# Antibody substitutions at an interface with ZraR

The target is the transcriptional regulatory protein ZraR from Planctomycetota, possibly a single domain of it.

Target sequence: MKEKILVIDDIENIAFIVKTILSREGYDVTTAYGYYDAREKMAGTDFDLVFTDLDFGEDKTGIDVLKEVKKTDPTCPVIINTGNTDYMIASDAKLFGAYDYMSKPVEQKRLVHTVRMALSHRAMSGDNANTDVYRERYKTGALIT

Starting antibody Fv, numbered sequentially along each chain: VH: QVQLVQSGAEVKKPGSSVKVSCKASGGTLGYHVVSWVRQAPGQGLEWMGWIVQSLDIPNYAQKFQGRVIITADESSNTAYMELNSLKSEDTAVYYCAKELSENPNGLLSFSFLGLDIWGQGTMVTVSS VL: DIVLTQTPLSLPVSLGDQASISCRSSQSLLGSNGNNYLHWYLQKPGQSPKLLIYKASTRASGVPDRFSGSGSGTDFTLKISRVEAEDLGVYFCSQMYRGPPGTFGAGTKLELK

Folding the sequences together gives this model.
Amino acid sequence: MKEKILVIDDIENIAFIVKTILSREGYDVTTAYGYYDAREKMAGTDFDLVFTDLDFGEDKTGIDVLKEVKKTDPTCPVIINTGNTDYMIASDAKLFGAYDYMSKPVEQKRLVHTVRMALSHRAMSGDNANTDVYRERYKTGALIT
Amino acid sequence: QVQLVQSGAEVKKPGSSVKVSCKASGGTLGYHVVSWVRQAPGQGLEWMGWIVQSLDIPNYAQKFQGRVIITADESSNTAYMELNSLKSEDTAVYYCAKELSENPNGLLSFSFLGLDIWGQGTMVTVSS
Amino acid sequence: DIVLTQTPLSLPVSLGDQASISCRSSQSLLGSNGNNYLHWYLQKPGQSPKLLIYKASTRASGVPDRFSGSGSGTDFTLKISRVEAEDLGVYFCSQMYRGPPGTFGAGTKLELK
């Protein structure tokens, strides 16, 4: 069964490129173009990972996506990819449990590696052990740079 | 400075195919997006598709899906556009064009800020 | 899909006139970073298109300052403060913000009266 990934970027052509790279790695990738579009997609599907931009040109951001994902499924890793290096925003992402906060531009190898590692870490926790491993990861945050 | 040189004009019969080349000089296309745009006589510009050169990731406009194949040959620094099942309404000048990049050293830095370098165009005439 | 509507389709001028060309988008082109993903090209007779303005208002390299772009969201304008003979041709607006991959306006022909 392929892991399901949600890729969120307000620029449709960029979302398509990321989707293609990850689909070639064997993942089942859905795209969304902002917070509200992503929320509709998440209502219909349980995603195993969310890869999101920070800004969408909407009143909601990638931090709001992160909060929504963690509220619904705390074990689902969220990777934020952004051109914004503001320490305060990176600190908020860490506080709310982002797996990684990646600066643009992103190397293809780093994109693929980070996604693989995030999904591997989630899978290693086992079914019933997920809540214990997840609680420890959630408490410490997952902001890695 | 990058320059794009396209293959020469072609005269084709309906039902045949055409493959237009677009060779870059003065720099590599790398991870840049190369677009294919056509213009029928007396008409406007029509976007056909694009490719991320080094990733070999094409995207096609819905109108051309199934008839167009856009490819890249990284070793020759050349992009190609092949249009199949030609019809008389495919008579046009075909352009390749490279995206404007604000990050000359970036990997995966797709900006889609317009097309700053254009090939000279390739006239394809489809007539019976 | 995003439709770009240019007006006028033909703009007769005398040299030295100010010219103004409109492009209206069916959807907002204002991106998350504050950029407007609307671009302008000039195609002179017998030539390939050339990028004039990108991000609604930023002049491309080598473009004279008599060309200016303005607007945001859905309504955009290209202005030429003093038309010169080399400015004659067809002007296109374009976007690559939304798919399927991008669109061009129908064009505005700037020509002598």

All structures and binding outcomes here are predictions, with no affinity measurements behind them.

## 1. VH 33 and 101, VL 98

The mutant changes V to L at position 33 and S to T at position 101 of VH, and R to H at position 98 of VL. The modelled interaction gets weaker than in the starting design, which remains the baseline. Neither VH position steadily contacts the target. VL R98 hydrogen-bonds to the backbone of target D10, whereas histidine only grazes target E12, perhaps for lack of reach. VL Y37 also loses its packing against target I11.

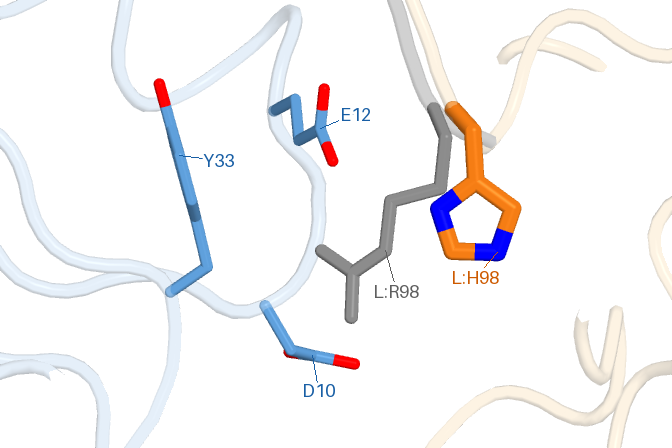
VL R to H at position 98 near target D10, E12 and Y33, with the old side chain gray, the new one orange and target residues blue. Each close-up shows one of several predicted models, with close polar atoms joined by dashes; a bond that most other predictions lack is treated as absent in the text.

## 2. VH 105, VL 58

With N to S at position 105 of VH and T to N at position 58 of VL, the modelled interface is essentially unchanged, and the baseline stays. Neither position makes steady target contact before or after, which probably explains why these polar exchanges matter little.

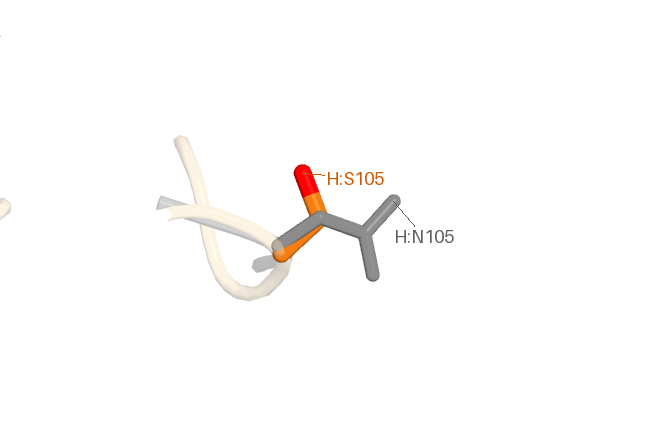
VH N to S at position 105, with no target residue close enough to draw.

## 3. VH 110, VL 33 and 58

The substitutions are F to Y at position 110 of VH and, in VL, N to G at position 33 and T to S at position 58. The modelled interaction gets much stronger, and this mutant becomes the baseline.

VL G33 gains a backbone hydrogen bond to target D55, possibly because glycine lets CDR-L1 adjust, although VL S32 loses its bond to that residue's backbone. VL R98 adds a bond to the backbone of target Y33. VH Y110 merely brushes target I14, where phenylalanine packed against target I17, and VL 58 stays out of contact. No single substitution can be credited.

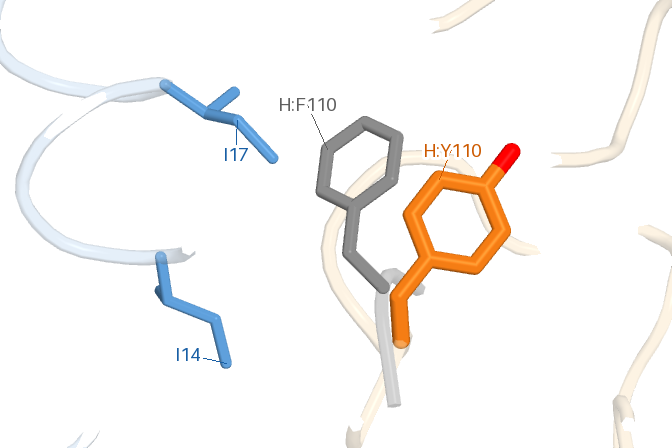
VH F to Y at position 110 beside target I14 and I17.

## 4. VL 96, 97 and 98

In CDR-L3, the mutant changes M to H at position 96, Y to D at position 97 and R to N at position 98. The modelled interface deteriorates sharply. VL H96 keeps the backbone bond to target N13, but VL D97 loses tyrosine's bonds to target D10 and E12, and VL N98 loses arginine's backbone partners. Adding negative charge and removing positive charge probably suits this acidic target loop poorly.

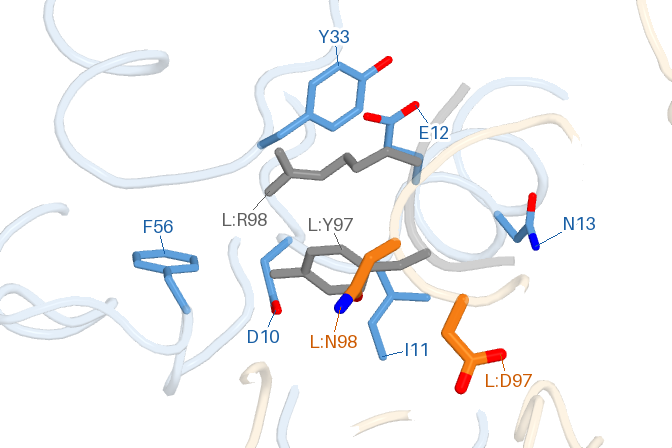
VL Y to D at position 97 and R to N at position 98, with target D10, I11, E12 and Y33.

## 5. VH 59 and 107

Changing N to I at position 59 and L to G at position 107 of VH makes the modelled interaction weaker. VH I59 still packs against target F16, but glycine has no side chain to replace leucine's packing against target E107. That loss may contribute, as may lost VH contacts with target I17 and I21.

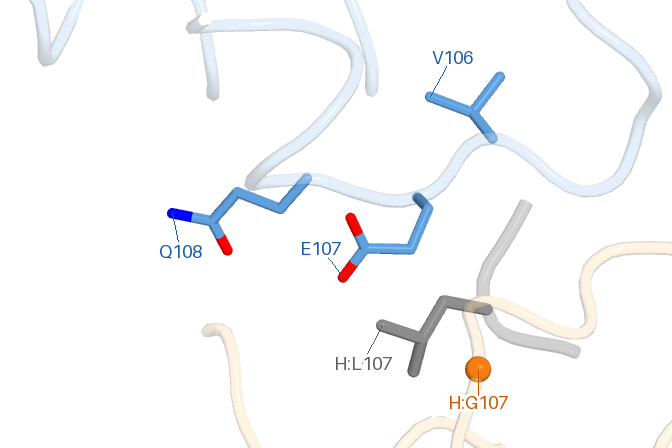
VH L to G at position 107 near target V106, E107 and Q108.

## 6. VL 33, 97 and 98

This mutant carries G to R at position 33, Y to L at position 97 and R to H at position 98 of VL. Its modelled interface deteriorates. VL R33 preserves the backbone bond to target D55. VL L97 still packs against target I11 but has no hydroxyl to offer target D10. VL H98 bonds to target E12 in place of the target D10 and Y33 backbones, apparently without making up the losses.

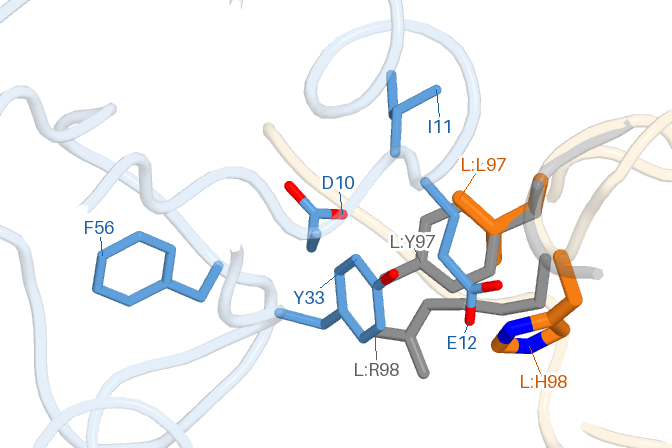
VL Y to L at position 97 and R to H at position 98, with target D10, I11, E12 and Y33.

## 7. VH 111, VL 37 and 98

Here S to R at position 111 of VH joins Y to L at position 37 and R to K at position 98 of VL. The modelled interaction gets weaker. VH 111 remains marginal, and VL L37 retains packing against target I11. VL K98 rests against target E12 without arginine's backbone bonds, suggesting that the branched guanidinium group matters beyond its charge.

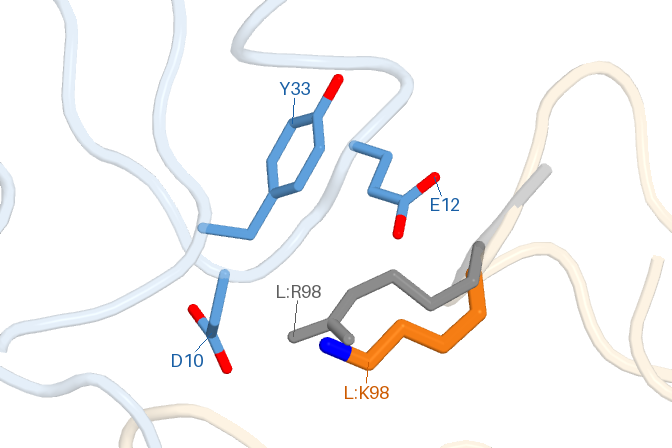
VL R to K at position 98 near target D10, E12 and Y33.

## 8. VH 59, VL 31

With N to Y at position 59 of VH and G to M at position 31 of VL, the modelled interface deteriorates. VH Y59 maintains packing against target F16. VL M31 now packs against target D10 and I11, while VL Y97 loses its hold on the former and VL Y37 on the latter. Methionine may be crowding out useful neighbours.

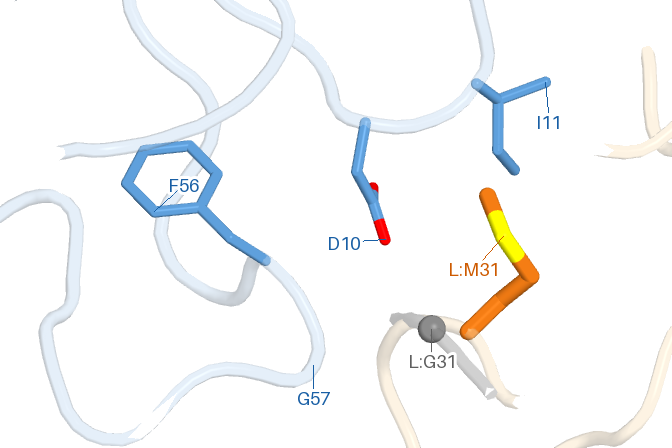
VL G to M at position 31 among target D10, I11, F56 and G57.

## 9. VH 112, VL 97

The mutant combines F to L at position 112 of VH with Y to L at position 97 of VL, and the modelled interaction gets weaker. VH F112 spans target N13, I14 and I17, whereas the smaller leucine packs only against N13. VL L97 again gives up target D10. Both aromatic rings seem to provide reach that leucine lacks.

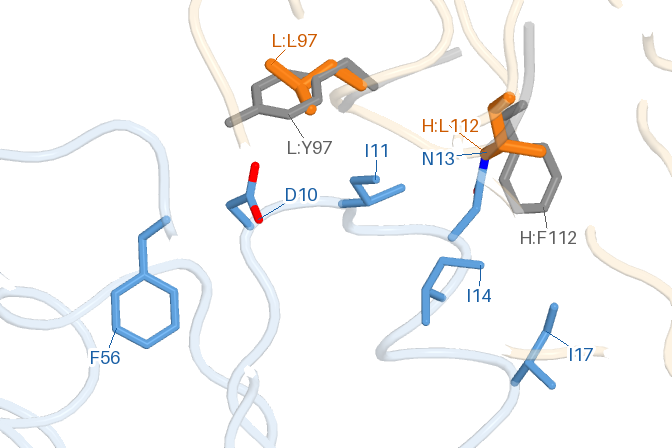
VH F to L at position 112 and VL Y to L at position 97, with target D10, I11, N13, I14 and I17.

## 10. VH 55, VL 31 and 101

The substitutions are L to N at position 55 of VH, and G to A at position 31 and P to N at position 101 of VL. The modelled interface deteriorates greatly, and no reliable binding arrangement emerges. In the baseline, the backbones of VH L55 and VL P101 bond to target R24 and N13, respectively. Replacing glycine and proline could alter loop shape, but the cause is unresolved.

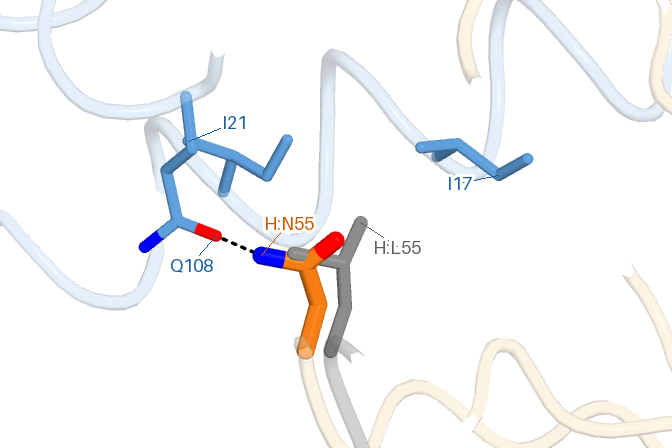
VH L to N at position 55 near target I17, I21 and Q108.

## 11. VH 57, VL 33 and 37

Pairing I to L at position 57 of VH with G to W at position 33 and Y to I at position 37 of VL makes the modelled interaction far weaker. The antibody cannot be placed with confidence. Baseline VH I57 lies against target F16, T20 and I21, while VL G33 and Y37 meet target D55 and I11, respectively. Tryptophan's bulk is a plausible but unconfirmed obstacle.

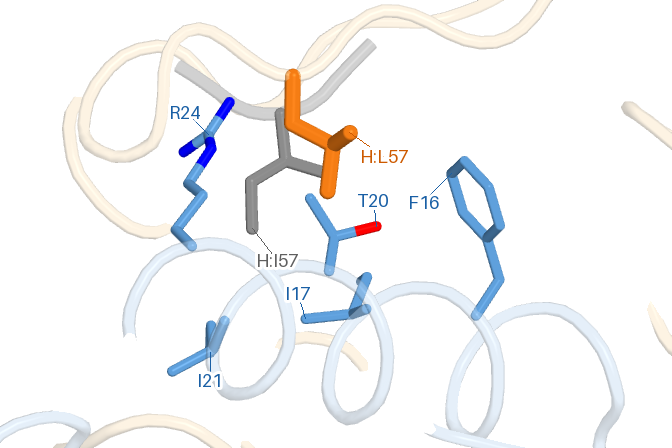
VH I to L at position 57 beside target F16, I17, T20, I21 and R24.

## 12. VH 59 and 108

In VH, N to Y at position 59 accompanies L to P at position 108. The modelled interface deteriorates severely, leaving the binding orientation uncertain. Because tyrosine is compatible with a defined interface in mutant 8, proline is the likelier cause. It constrains CDR-H3 and removes a leucine that packs against target I21 and V106.

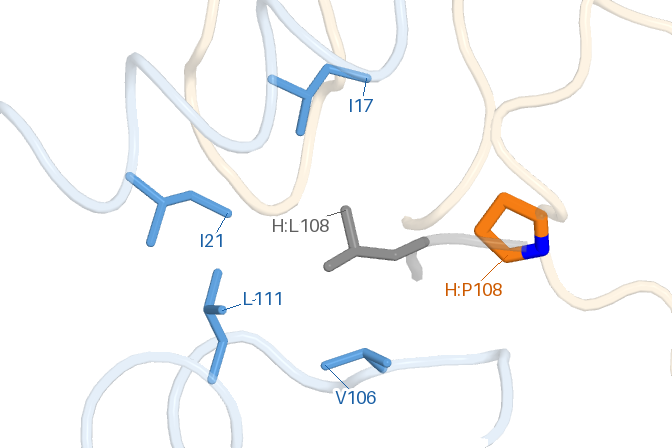
VH L to P at position 108, laid onto the baseline pose near target I17, I21 and V106.

## 13. VL 33 and 96

The mutant changes G to R at position 33 and M to F at position 96 of VL. The modelled interaction gets much weaker. VL R33 loses the bond to target D55 and only skims target G83. VL F96 keeps its backbone bond to target N13, but VL P101 does not. Since arginine retains the target D55 bond in mutant 6, the disruption may depend on the combination.

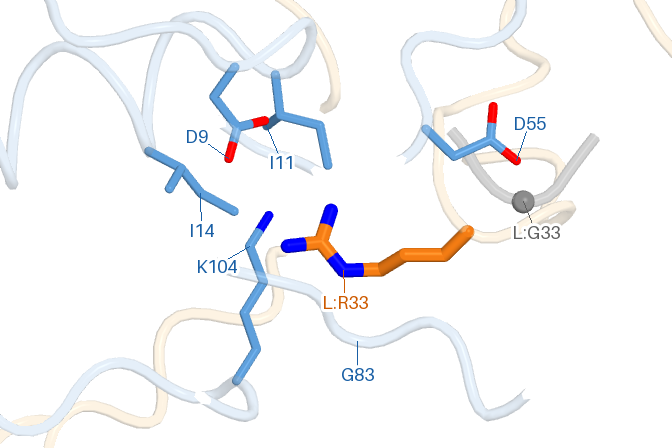
VL G to R at position 33 near target D55, G83 and K104.

## 14. VH 33 and 58

With V to A at position 33 and P to A at position 58 of VH, the modelled interface improves, giving a new baseline. VH 33 has no steady target contact and VH 58 only grazes target F16, before and after. Elsewhere, VH I57 replaces VH V52 against target I17, and VL S32 gains a hydrogen bond to target D53. The alanines may let the loops settle differently, but their own contacts do not explain the gain.

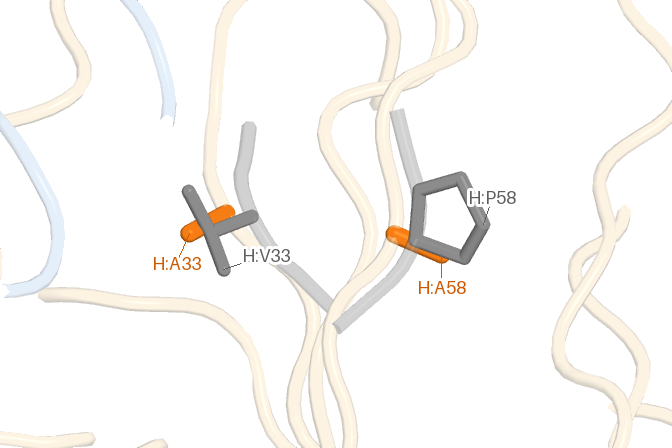
VH P to A at position 58 and V to A at position 33, with no target residue close enough to draw.

## 15. VL 37, 97 and 101

Changing Y to V at position 37, Y to M at position 97 and P to L at position 101 of VL makes the modelled interaction weaker. Neither VL V37 nor VL M97 packs against target I11, and methionine loses the hydrogen bond to target D10. The backbone bonds from VL 96 and 101 to target N13 also disappear, perhaps because proline helps shape CDR-L3.

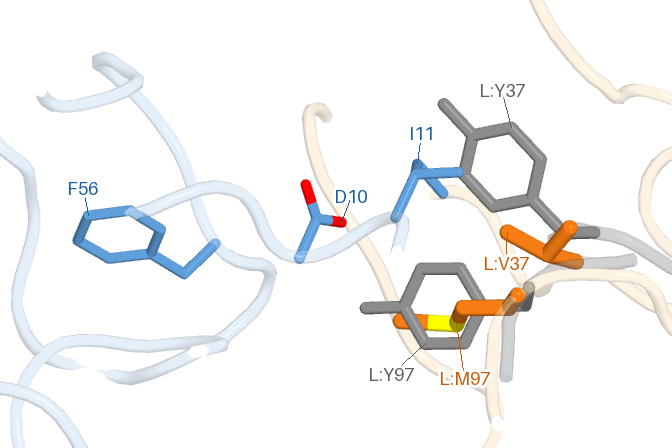
VL Y to M at position 97 and Y to V at position 37, with target D10, I11 and F56.

## The resulting design and the target's preferences

Mutant 14 is the best overall, with a confidently modelled interface and a far stronger predicted interaction than the starting design. It carries VH A33, A58 and Y110 and VL G33 and S58.

Final sequence: VH: QVQLVQSGAEVKKPGSSVKVSCKASGGTLGYHAVSWVRQAPGQGLEWMGWIVQSLDIANYAQKFQGRVIITADESSNTAYMELNSLKSEDTAVYYCAKELSENPNGLLSYSFLGLDIWGQGTMVTVSS VL: DIVLTQTPLSLPVSLGDQASISCRSSQSLLGSGGNNYLHWYLQKPGQSPKLLIYKASSRASGVPDRFSGSGSGTDFTLKISRVEAEDLGVYFCSQMYRGPPGTFGAGTKLELK

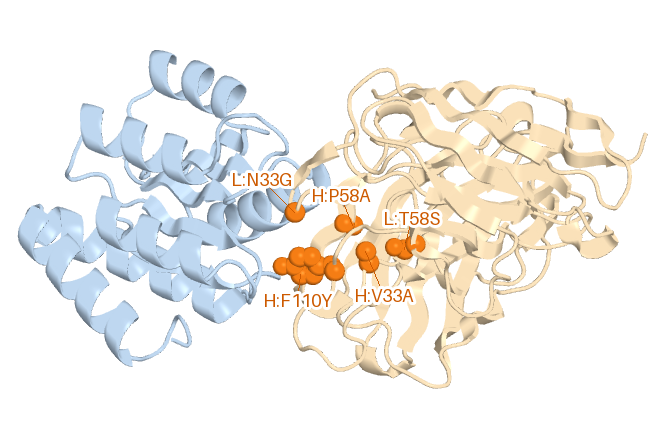
The final complex, with the target pale blue, the antibody pale orange and side chains that differ from the start as orange spheres.

The predictions favor aromatic and aliphatic side chains against the target helix bearing N13, F16, I17, T20 and I21, supplied by VH W50, L55, I57, Y110 and F112. VH L107 and L108 cover the target loop from P105 to E107, where VH Y110 also hydrogen-bonds to the V106 backbone.

Along target D10 to N13, they favor VL Y97 for combined packing and hydrogen bonding, VL R98 for reaching the target backbone, and VL Y37 against target I11. Small residues at VL 31 to 33 appear to suit the acidic patch of target D10, D53 and D55.

Most substitutions occur in groups, so individual preferences remain inferences. With that caution, the predictions favor avoiding bulk at VL 31 and 33, replacement of VL Y97, R98 or P101, and loss of the large hydrophobic side chains at VH 107, 108 and 112.